User: The target is a DUF6922 domain-containing protein from the unclassified Parcubacteria group.

Target sequence: MALHAKKIKKLPVFFKPILWSYNIKKLDIKKHKKIIIVAAVNYGGLRHWYWIARQYGVRSVRSVLSKMPATAIRKHVRPLAKIIFSVKSFNYASRGSAKRRK

Starting nanobody binder, numbered sequentially along the chain: DVQLVESGGGLVQPGGSLRLSCAASGFTFSRYFMGWFRQAPGKEREFIGAIDPDSGDAFYAISEKGRFTISRDNSKNTLYLQMNSLRPEDTAVYYCAKEKSPTGGSSESYLYWGQGTLVTVSS

Predicted structure:
């Protein structure tokens, strides 16, 4: 694997304040996509939203956000995230009472 | 304090072109992402695009098909929206927006908004 030769993109330094609970050097842009997207949407600004849109694609960001429980996205940012990433609804029933029993 | 004043709206015929301006003051314009949004009567606010202050590259909404171009002039503290091939569906109030902080953390809003400028596309 030529990972060290091909790694041309790292999380920009401006992600540090919104990922303060993580060691940003250990975050993998591909493996930790969901963590990075959720942090950018919940706590970031236009530059974070621009970066995740460019890095992952708006459709991929929309897919991640649409699959999250609505409570995973802060109430105050939901309207703008809907507008920017074309999310139709956050309150899907993926966690409903229909979980299988033992 | 942060002020964003949009101008250049008005009545234009279908197929026409219009350039909107957003005069910015109260902050170091060249350091911040800026964006354009619009809101048609009775509809939700819609994202058009945002522009990177460093590269000058713009990011556009999925639905945008190259009719609109965002640019900025840092020497004039002005953000622009060039709109071509206008259609009646483009009738809306157009808003300039500034990112609030690159560090995030706002509990109330992510953006500062201008007052808007009305664009009417009609025969």

All structures and binding effects here are computed predictions, not laboratory measurements.

The first round changes binder phenylalanine 33 to valine in CDR1, where the ring rests against the target's Leu46, Arg47 and Tyr50. Is the variant better, worse or tied?

Advisor: Worse, by prediction. It has no reliable pose, so contacts cannot explain the loss, though valine may cover too little of this helical surface in the starting design.

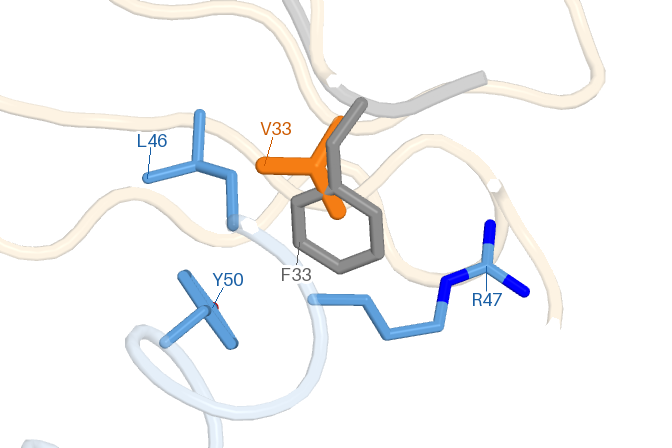
Phenylalanine 33 (gray) to valine (orange), with target Leu46, Arg47 and Tyr50 in blue. The close-ups each come from a single predicted structure, whose polar contacts are dashed; the text goes by what most predictions agree on, which may be fewer bonds.

User: Next is glutamate 99 to leucine in CDR3. The glutamate touches target Leu46, forms a salt bridge with Arg47 and hydrogen-bonds to that arginine's backbone. Is this an improvement or a liability?

Advisor: It is a predicted liability, with no dependable binding geometry. Leucine can make neither polar interaction, which probably matters here.

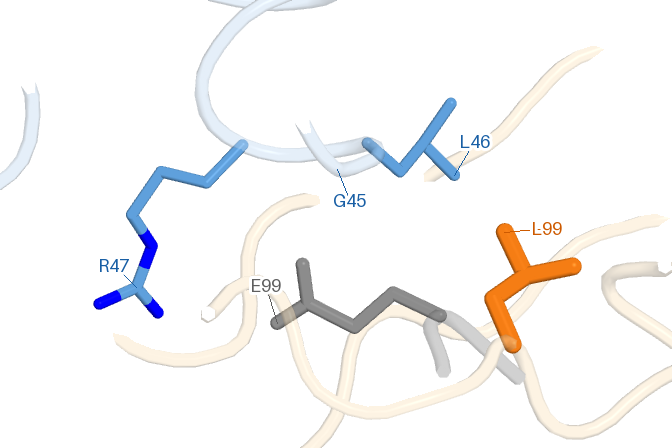
Glutamate 99 to leucine, with target Gly45, Leu46 and Arg47.

User: Binder Pro102, in CDR3, lies against target Arg47 and has a backbone hydrogen bond to His48. What follows from changing proline 102 to glycine?

Advisor: Predicted binding weakens, and the binder's placement becomes uncertain. Proline restricts the backbone whereas glycine frees it, so the loop may lose its shape.

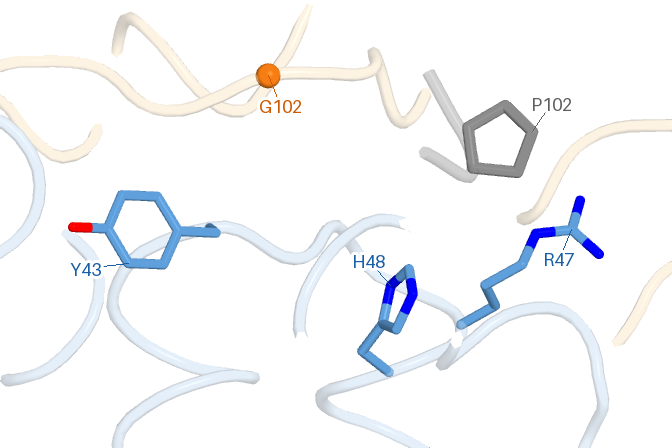
Proline 102 to glycine, overlaid on the earlier pose with target Tyr43, Arg47 and His48.

User: This round pairs phenylalanine 33 to tyrosine with leucine 111 to valine in CDR3. The ring contacts target Leu46, Arg47 and Tyr50, and the leucine contacts Leu46 and Leu80. Would you keep or drop the pair?

Advisor: Drop it; modelled binding suffers. No trustworthy pose emerges. Either the added hydroxyl or the shorter side chain could disturb hydrophobic packing, but their effects cannot be separated.

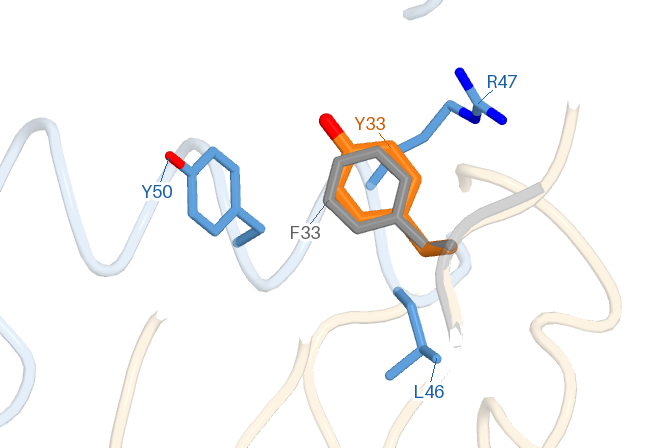
Phenylalanine 33 to tyrosine, overlaid on the earlier pose with target Leu46, Arg47 and Tyr50.

User: In CDR1, the backbone of binder Arg31 hydrogen-bonds to target Arg47. Does arginine 31 to asparagine bind more tightly than the incumbent, still the starting design?

Advisor: No, predicted binding is essentially unchanged. The hydrogen bond survives, presumably because it needs no particular side chain.

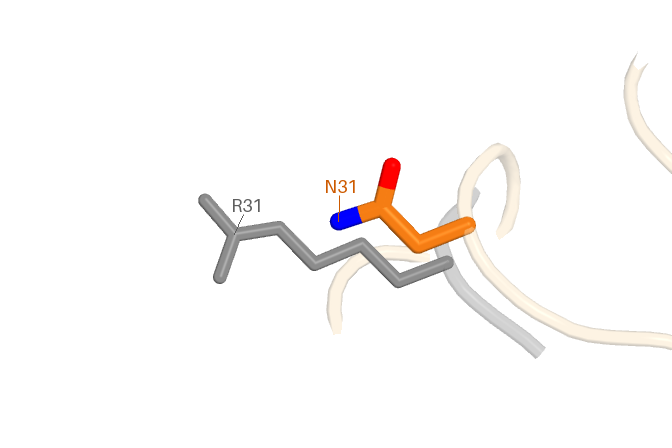
Arginine 31 to asparagine, with no target residue near enough to draw.

User: How does arginine 31 to threonine fare at that same backbone contact?

Advisor: About equally, in the prediction. The bond again persists, while binder Pro102 and Thr103 lose their packing on target Arg47 and Pro17, respectively, at no apparent cost. Neither replacement of Arg31 is carried forward.

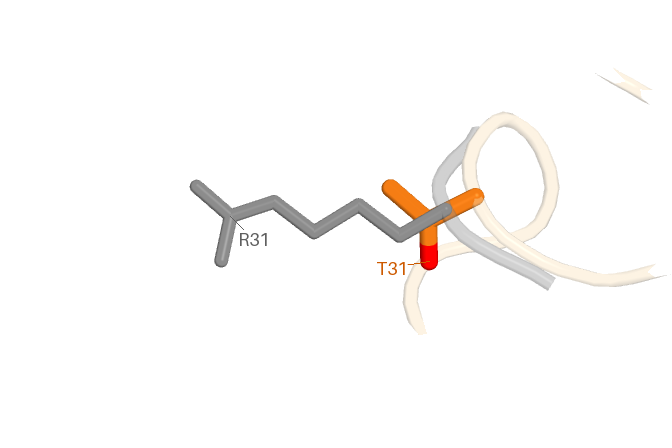
Arginine 31 to threonine, with no target residue near enough to draw.

User: Binder Gly105, in CDR3, bonds backbone to backbone with target Tyr43. Is glycine 105 to alanine better, worse or tied?

Advisor: A predicted tie, so glycine stays. Alanine only grazes target Tyr43, suggesting that this hydrogen bond contributes little in the starting design.

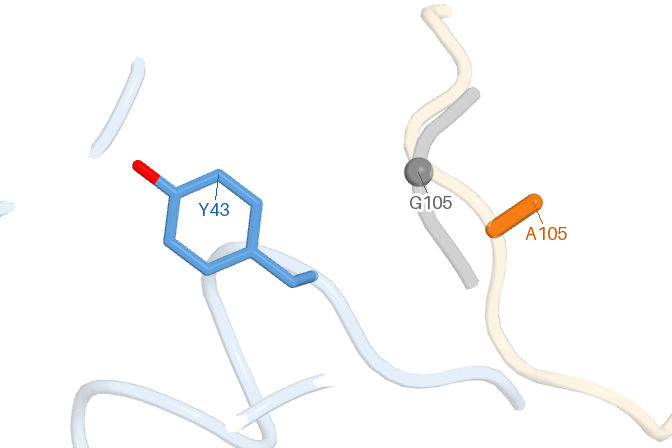
Glycine 105 to alanine, with target Tyr43.

User: Binder Asp57, in CDR2, forms a salt bridge with target Arg54. Does aspartate 57 to alanine help or hurt?

Advisor: Neither; it is computed to be neutral. Alanine loses the bridge and merely brushes target Tyr50 and Arg54. The charge pairing may do little more than repay the cost of shedding water.

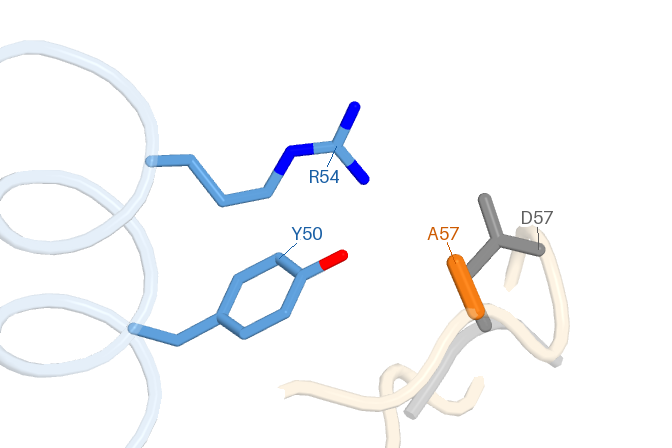
Aspartate 57 to alanine, with target Tyr50 and Arg54.

User: Now aspartate 57 to glycine, at that salt bridge, comes with threonine 103 to arginine in CDR3, where threonine touches target Pro17. What is the consequence?

Advisor: Essentially none for predicted binding, so the incumbent stands. Glycine skims target Tyr50, and arginine makes only glancing contact with Ile18, Tyr43 and His48. The salt bridge again looks dispensable, although the replacements could offset each other.

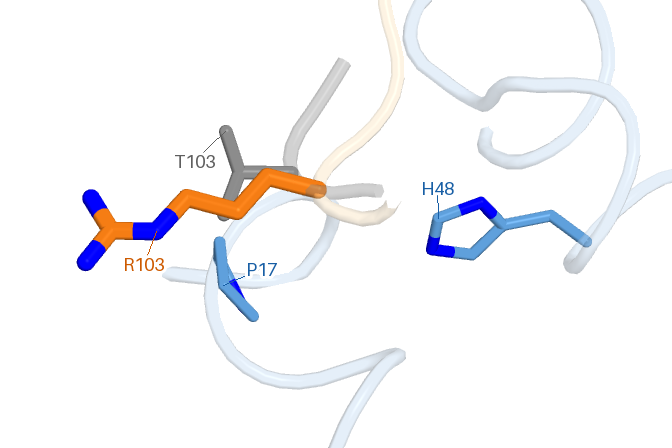
Threonine 103 to arginine, with target Pro17 and His48.

User: Binder Ser106, in CDR3, scarcely reaches target Arg74. Would you keep or drop serine 106 to leucine?

Advisor: Keep it; predicted binding improves, making this the incumbent. Leucine settles against target Gly45, Leu46 and Trp49, probably burying hydrophobic surface that serine leaves uncovered.

The polar contacts also rearrange. Target Arg47 gives up its bonds with binder Arg31 and Glu99 and forms a salt bridge with binder Asp54. Binder Glu99 and Pro102 now hydrogen-bond to the backbones of target Leu46 and Gly45, respectively.

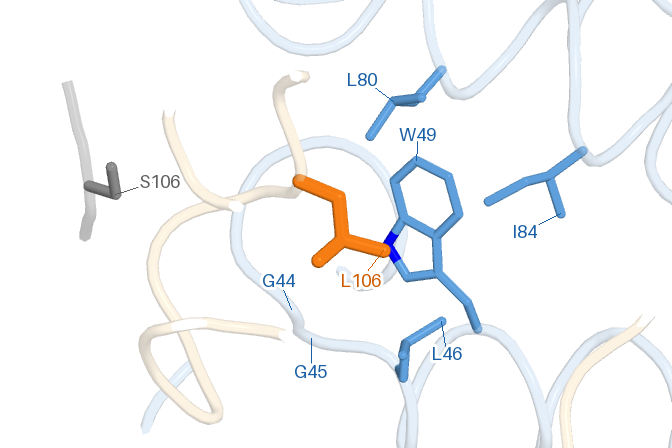
Serine 106 to leucine, with the old binder overlaid on the new pose near target Gly45, Leu46, Trp49 and Leu80.

User: At that patch of target Gly45, Leu46 and Trp49, does leucine 106 to threonine bind more tightly than the incumbent?

Advisor: No, predicted binding is weaker. Threonine holds no steady contact, the pose shifts, and the polar contacts largely revert. Like serine, it seems too short and polar for this patch.

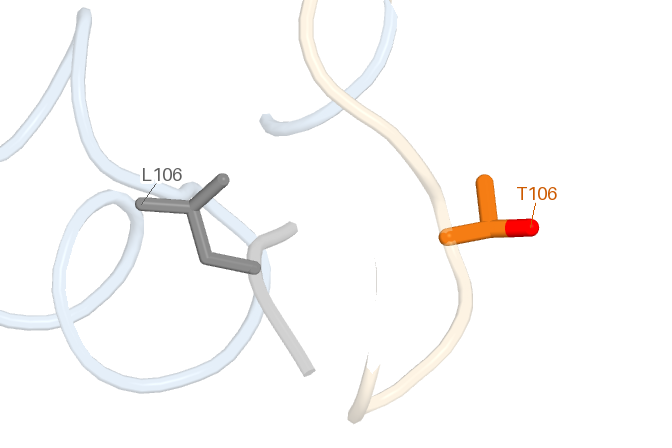
Leucine 106 to threonine, with the old binder overlaid on the new pose and no target residue near enough to draw.

User: Next, CDR3 takes glycine 105 to serine and serine 107 to tyrosine. The glycine shares backbone hydrogen bonds with target Tyr43 and Gly44, while binder Ser107 leans on target His76. How does the pair fare?

Advisor: Far worse in the prediction, with no convincing pose. Added bulk at either position could crowd the loop where it approaches the target, but neither can be singled out.

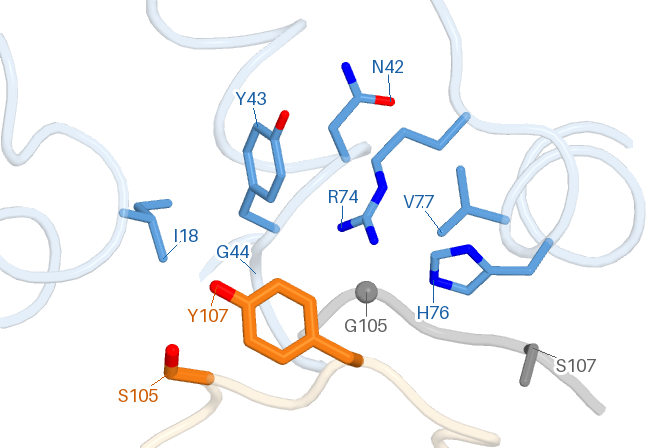
Glycine 105 to serine and serine 107 to tyrosine, overlaid on the earlier pose near target Tyr43, Gly44 and His76.

User: This round combines phenylalanine 33 to valine with aspartate 52 to asparagine in CDR2. Both old residues touch target Tyr50, and the ring also meets Leu46 and Arg47. Better, worse or tied?

Advisor: Far better by prediction, and both join Leu106 in the incumbent. Each keeps its predecessor's partners. The backbones of binder Asp57 and Ala58 gain hydrogen bonds to target Tyr50 and Arg54, respectively, and binder Tyr110 meets target His76, while binder Asp54 loses its salt bridge.

A smaller side chain and a neutral amide may let CDR2 sit closer to the helix. Valine alone is unfavorable in the starting design, so context matters, but the difference could come from Asn52, Leu106 or both.

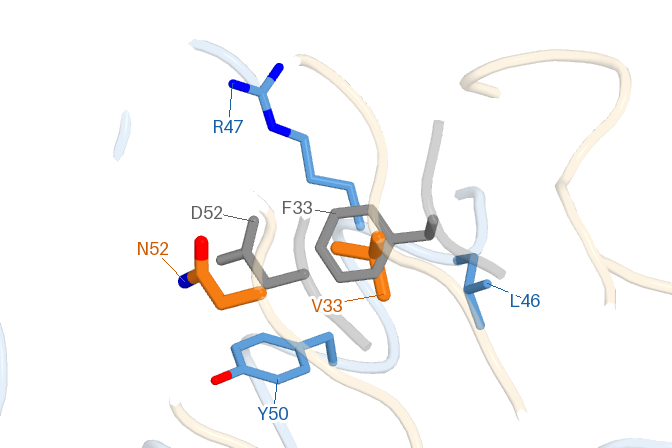
Phenylalanine 33 to valine and aspartate 52 to asparagine, with target Leu46, Arg47 and Tyr50.

User: Binder Ser101, in CDR3, just brushes target Gly45. Is serine 101 to isoleucine an improvement or a liability?

Advisor: It improves predicted binding and enters the incumbent. Isoleucine still only brushes Gly45, so its own contacts do not explain the gain. Elsewhere, binder Gly105 adds a backbone hydrogen bond with target Asn42, Leu106 reaches target Leu80, and framework Phe47 meets target Ile83. The branched side chain may steady the loop.

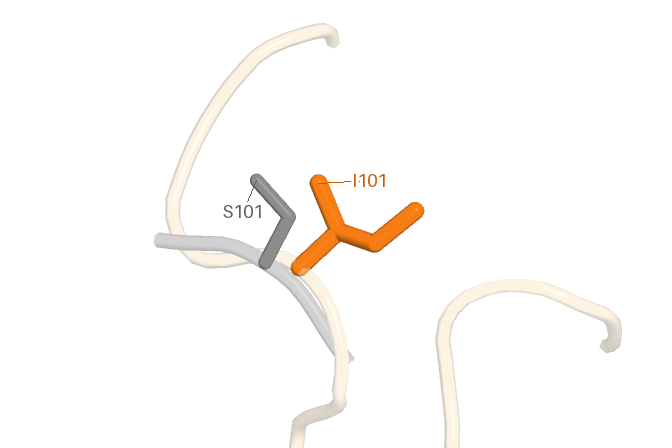
Serine 101 to isoleucine, with no target residue near enough to draw.

User: Binder Ser107 and Tyr110, both in CDR3, rest on target His76. Does serine 107 to glutamine with tyrosine 110 to leucine tighten binding?

Advisor: No, it is predicted to be far weaker, and the binder cannot be placed reliably. Lengthening one side chain or removing the other's ring might spoil the fit around the histidine.

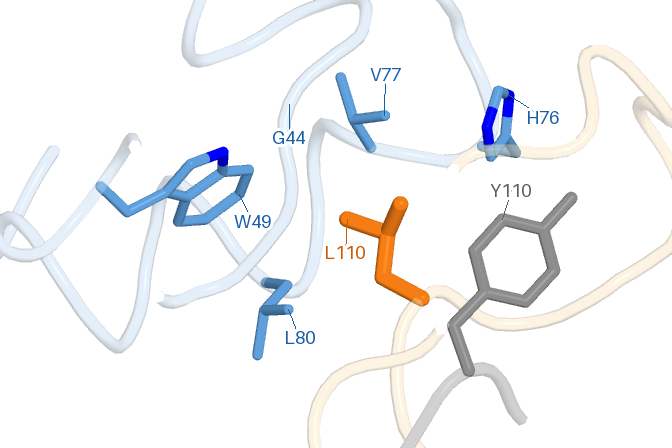
Tyrosine 110 to leucine, near target Trp49, His76, Val77 and Leu80.

User: Binder Gly105 now bonds with the backbone of target Asn42, Tyr43 and Gly44, while Leu106 nestles against target Gly45, Leu46, Trp49 and Leu80. How does glycine 105 to serine with leucine 106 to phenylalanine fare?

Advisor: Far worse, as modelled, without a credible pose. Both variants containing Ser105 do badly, which casts suspicion on it without isolating it. Phenylalanine may also be too bulky for leucine's site.

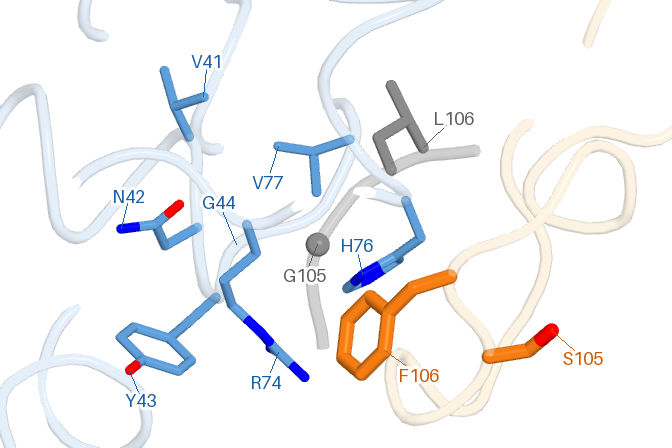
Glycine 105 to serine and leucine 106 to phenylalanine, overlaid on the earlier pose near target Asn42, Tyr43, Gly44 and His76.

User: Binder Glu108, in CDR3, lies against target Leu80. What does glutamate 108 to aspartate do to binding?

Advisor: Predicted binding becomes far weaker. Aspartate hardly reaches Leu80, and binder Gly105 loses its bond with target Asn42. Since the charge is unchanged, length probably matters: glutamate's extra methylene can meet the leucine while holding the charge farther out.

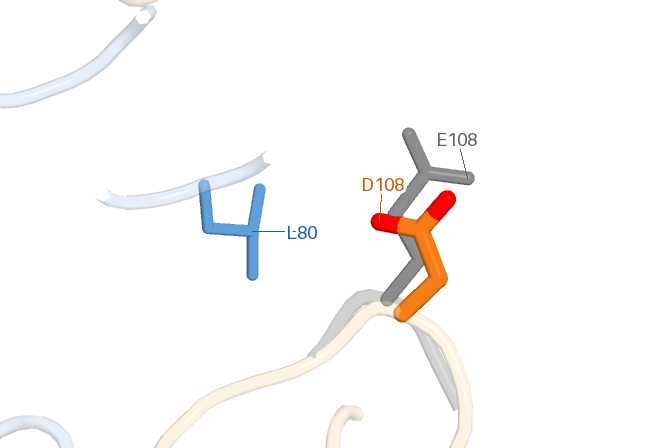
Glutamate 108 to aspartate, with target Leu80.

User: Would you keep or drop serine 107 to alanine with tyrosine 110 to tryptophan, where both old residues contact target His76?

Advisor: Drop it; predicted binding suffers greatly. There is no dependable pose to interpret. Tryptophan may be too large, or serine's hydroxyl may help organize the loop.

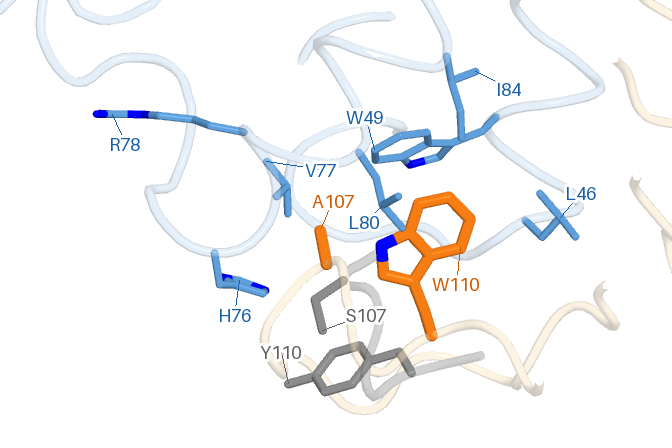
Serine 107 to alanine and tyrosine 110 to tryptophan, overlaid on the earlier pose near target Trp49, His76, Val77 and Leu80.

User: Which design is best overall?

Advisor: The incumbent, carrying phenylalanine 33 to valine, aspartate 52 to asparagine, serine 101 to isoleucine and serine 106 to leucine. It is predicted to bind far better than the start, with a confidently modelled interface.

Final sequence: DVQLVESGGGLVQPGGSLRLSCAASGFTFSRYVMGWFRQAPGKEREFIGAINPDSGDAFYAISEKGRFTISRDNSKNTLYLQMNSLRPEDTAVYYCAKEKIPTGGLSESYLYWGQGTLVTVSS

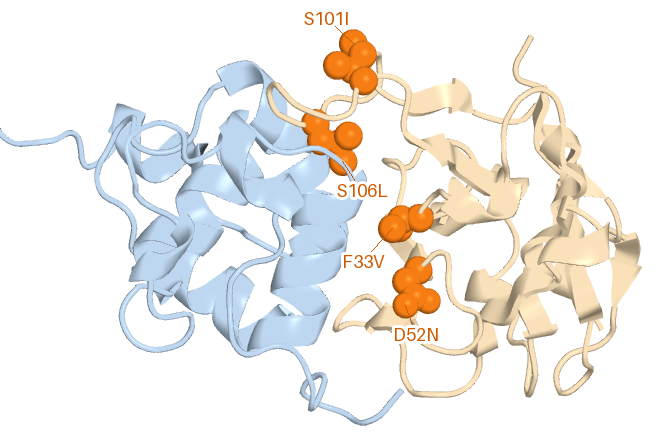
The final complex, with the target pale blue, the binder pale orange and the changed side chains as orange spheres.

User: What does this target want from a binder?

Advisor: The predictions favor hydrophobic packing combined with close backbone pairing. In CDR3, that means leucine at 106 against target Leu46, Trp49 and Leu80, glutamate's reach at 108, and isoleucine at 101, perhaps for loop shape. Binder Glu99, Pro102, Gly104 and Gly105 hydrogen-bond along the target backbone from Asn42 to Leu46.

Around target Tyr50, they favor compact Val33 together with neutral Asn52, in a binder that already has Leu106. Binder Phe37, Phe47 and Phe59 cover the patch formed by target Ile83 and Ile84, though no round tests them. The side chains at binder positions 31 and 57 appear to matter little, at least in the starting design.

The predictions disfavor small polar residues at binder position 106, aspartate at 108, leucine at 99 and glycine at 102. They also argue against paired replacements among 105, 106, 107 and 110, since every such pair tried with Leu106 already in the incumbent sharply weakens modelled binding.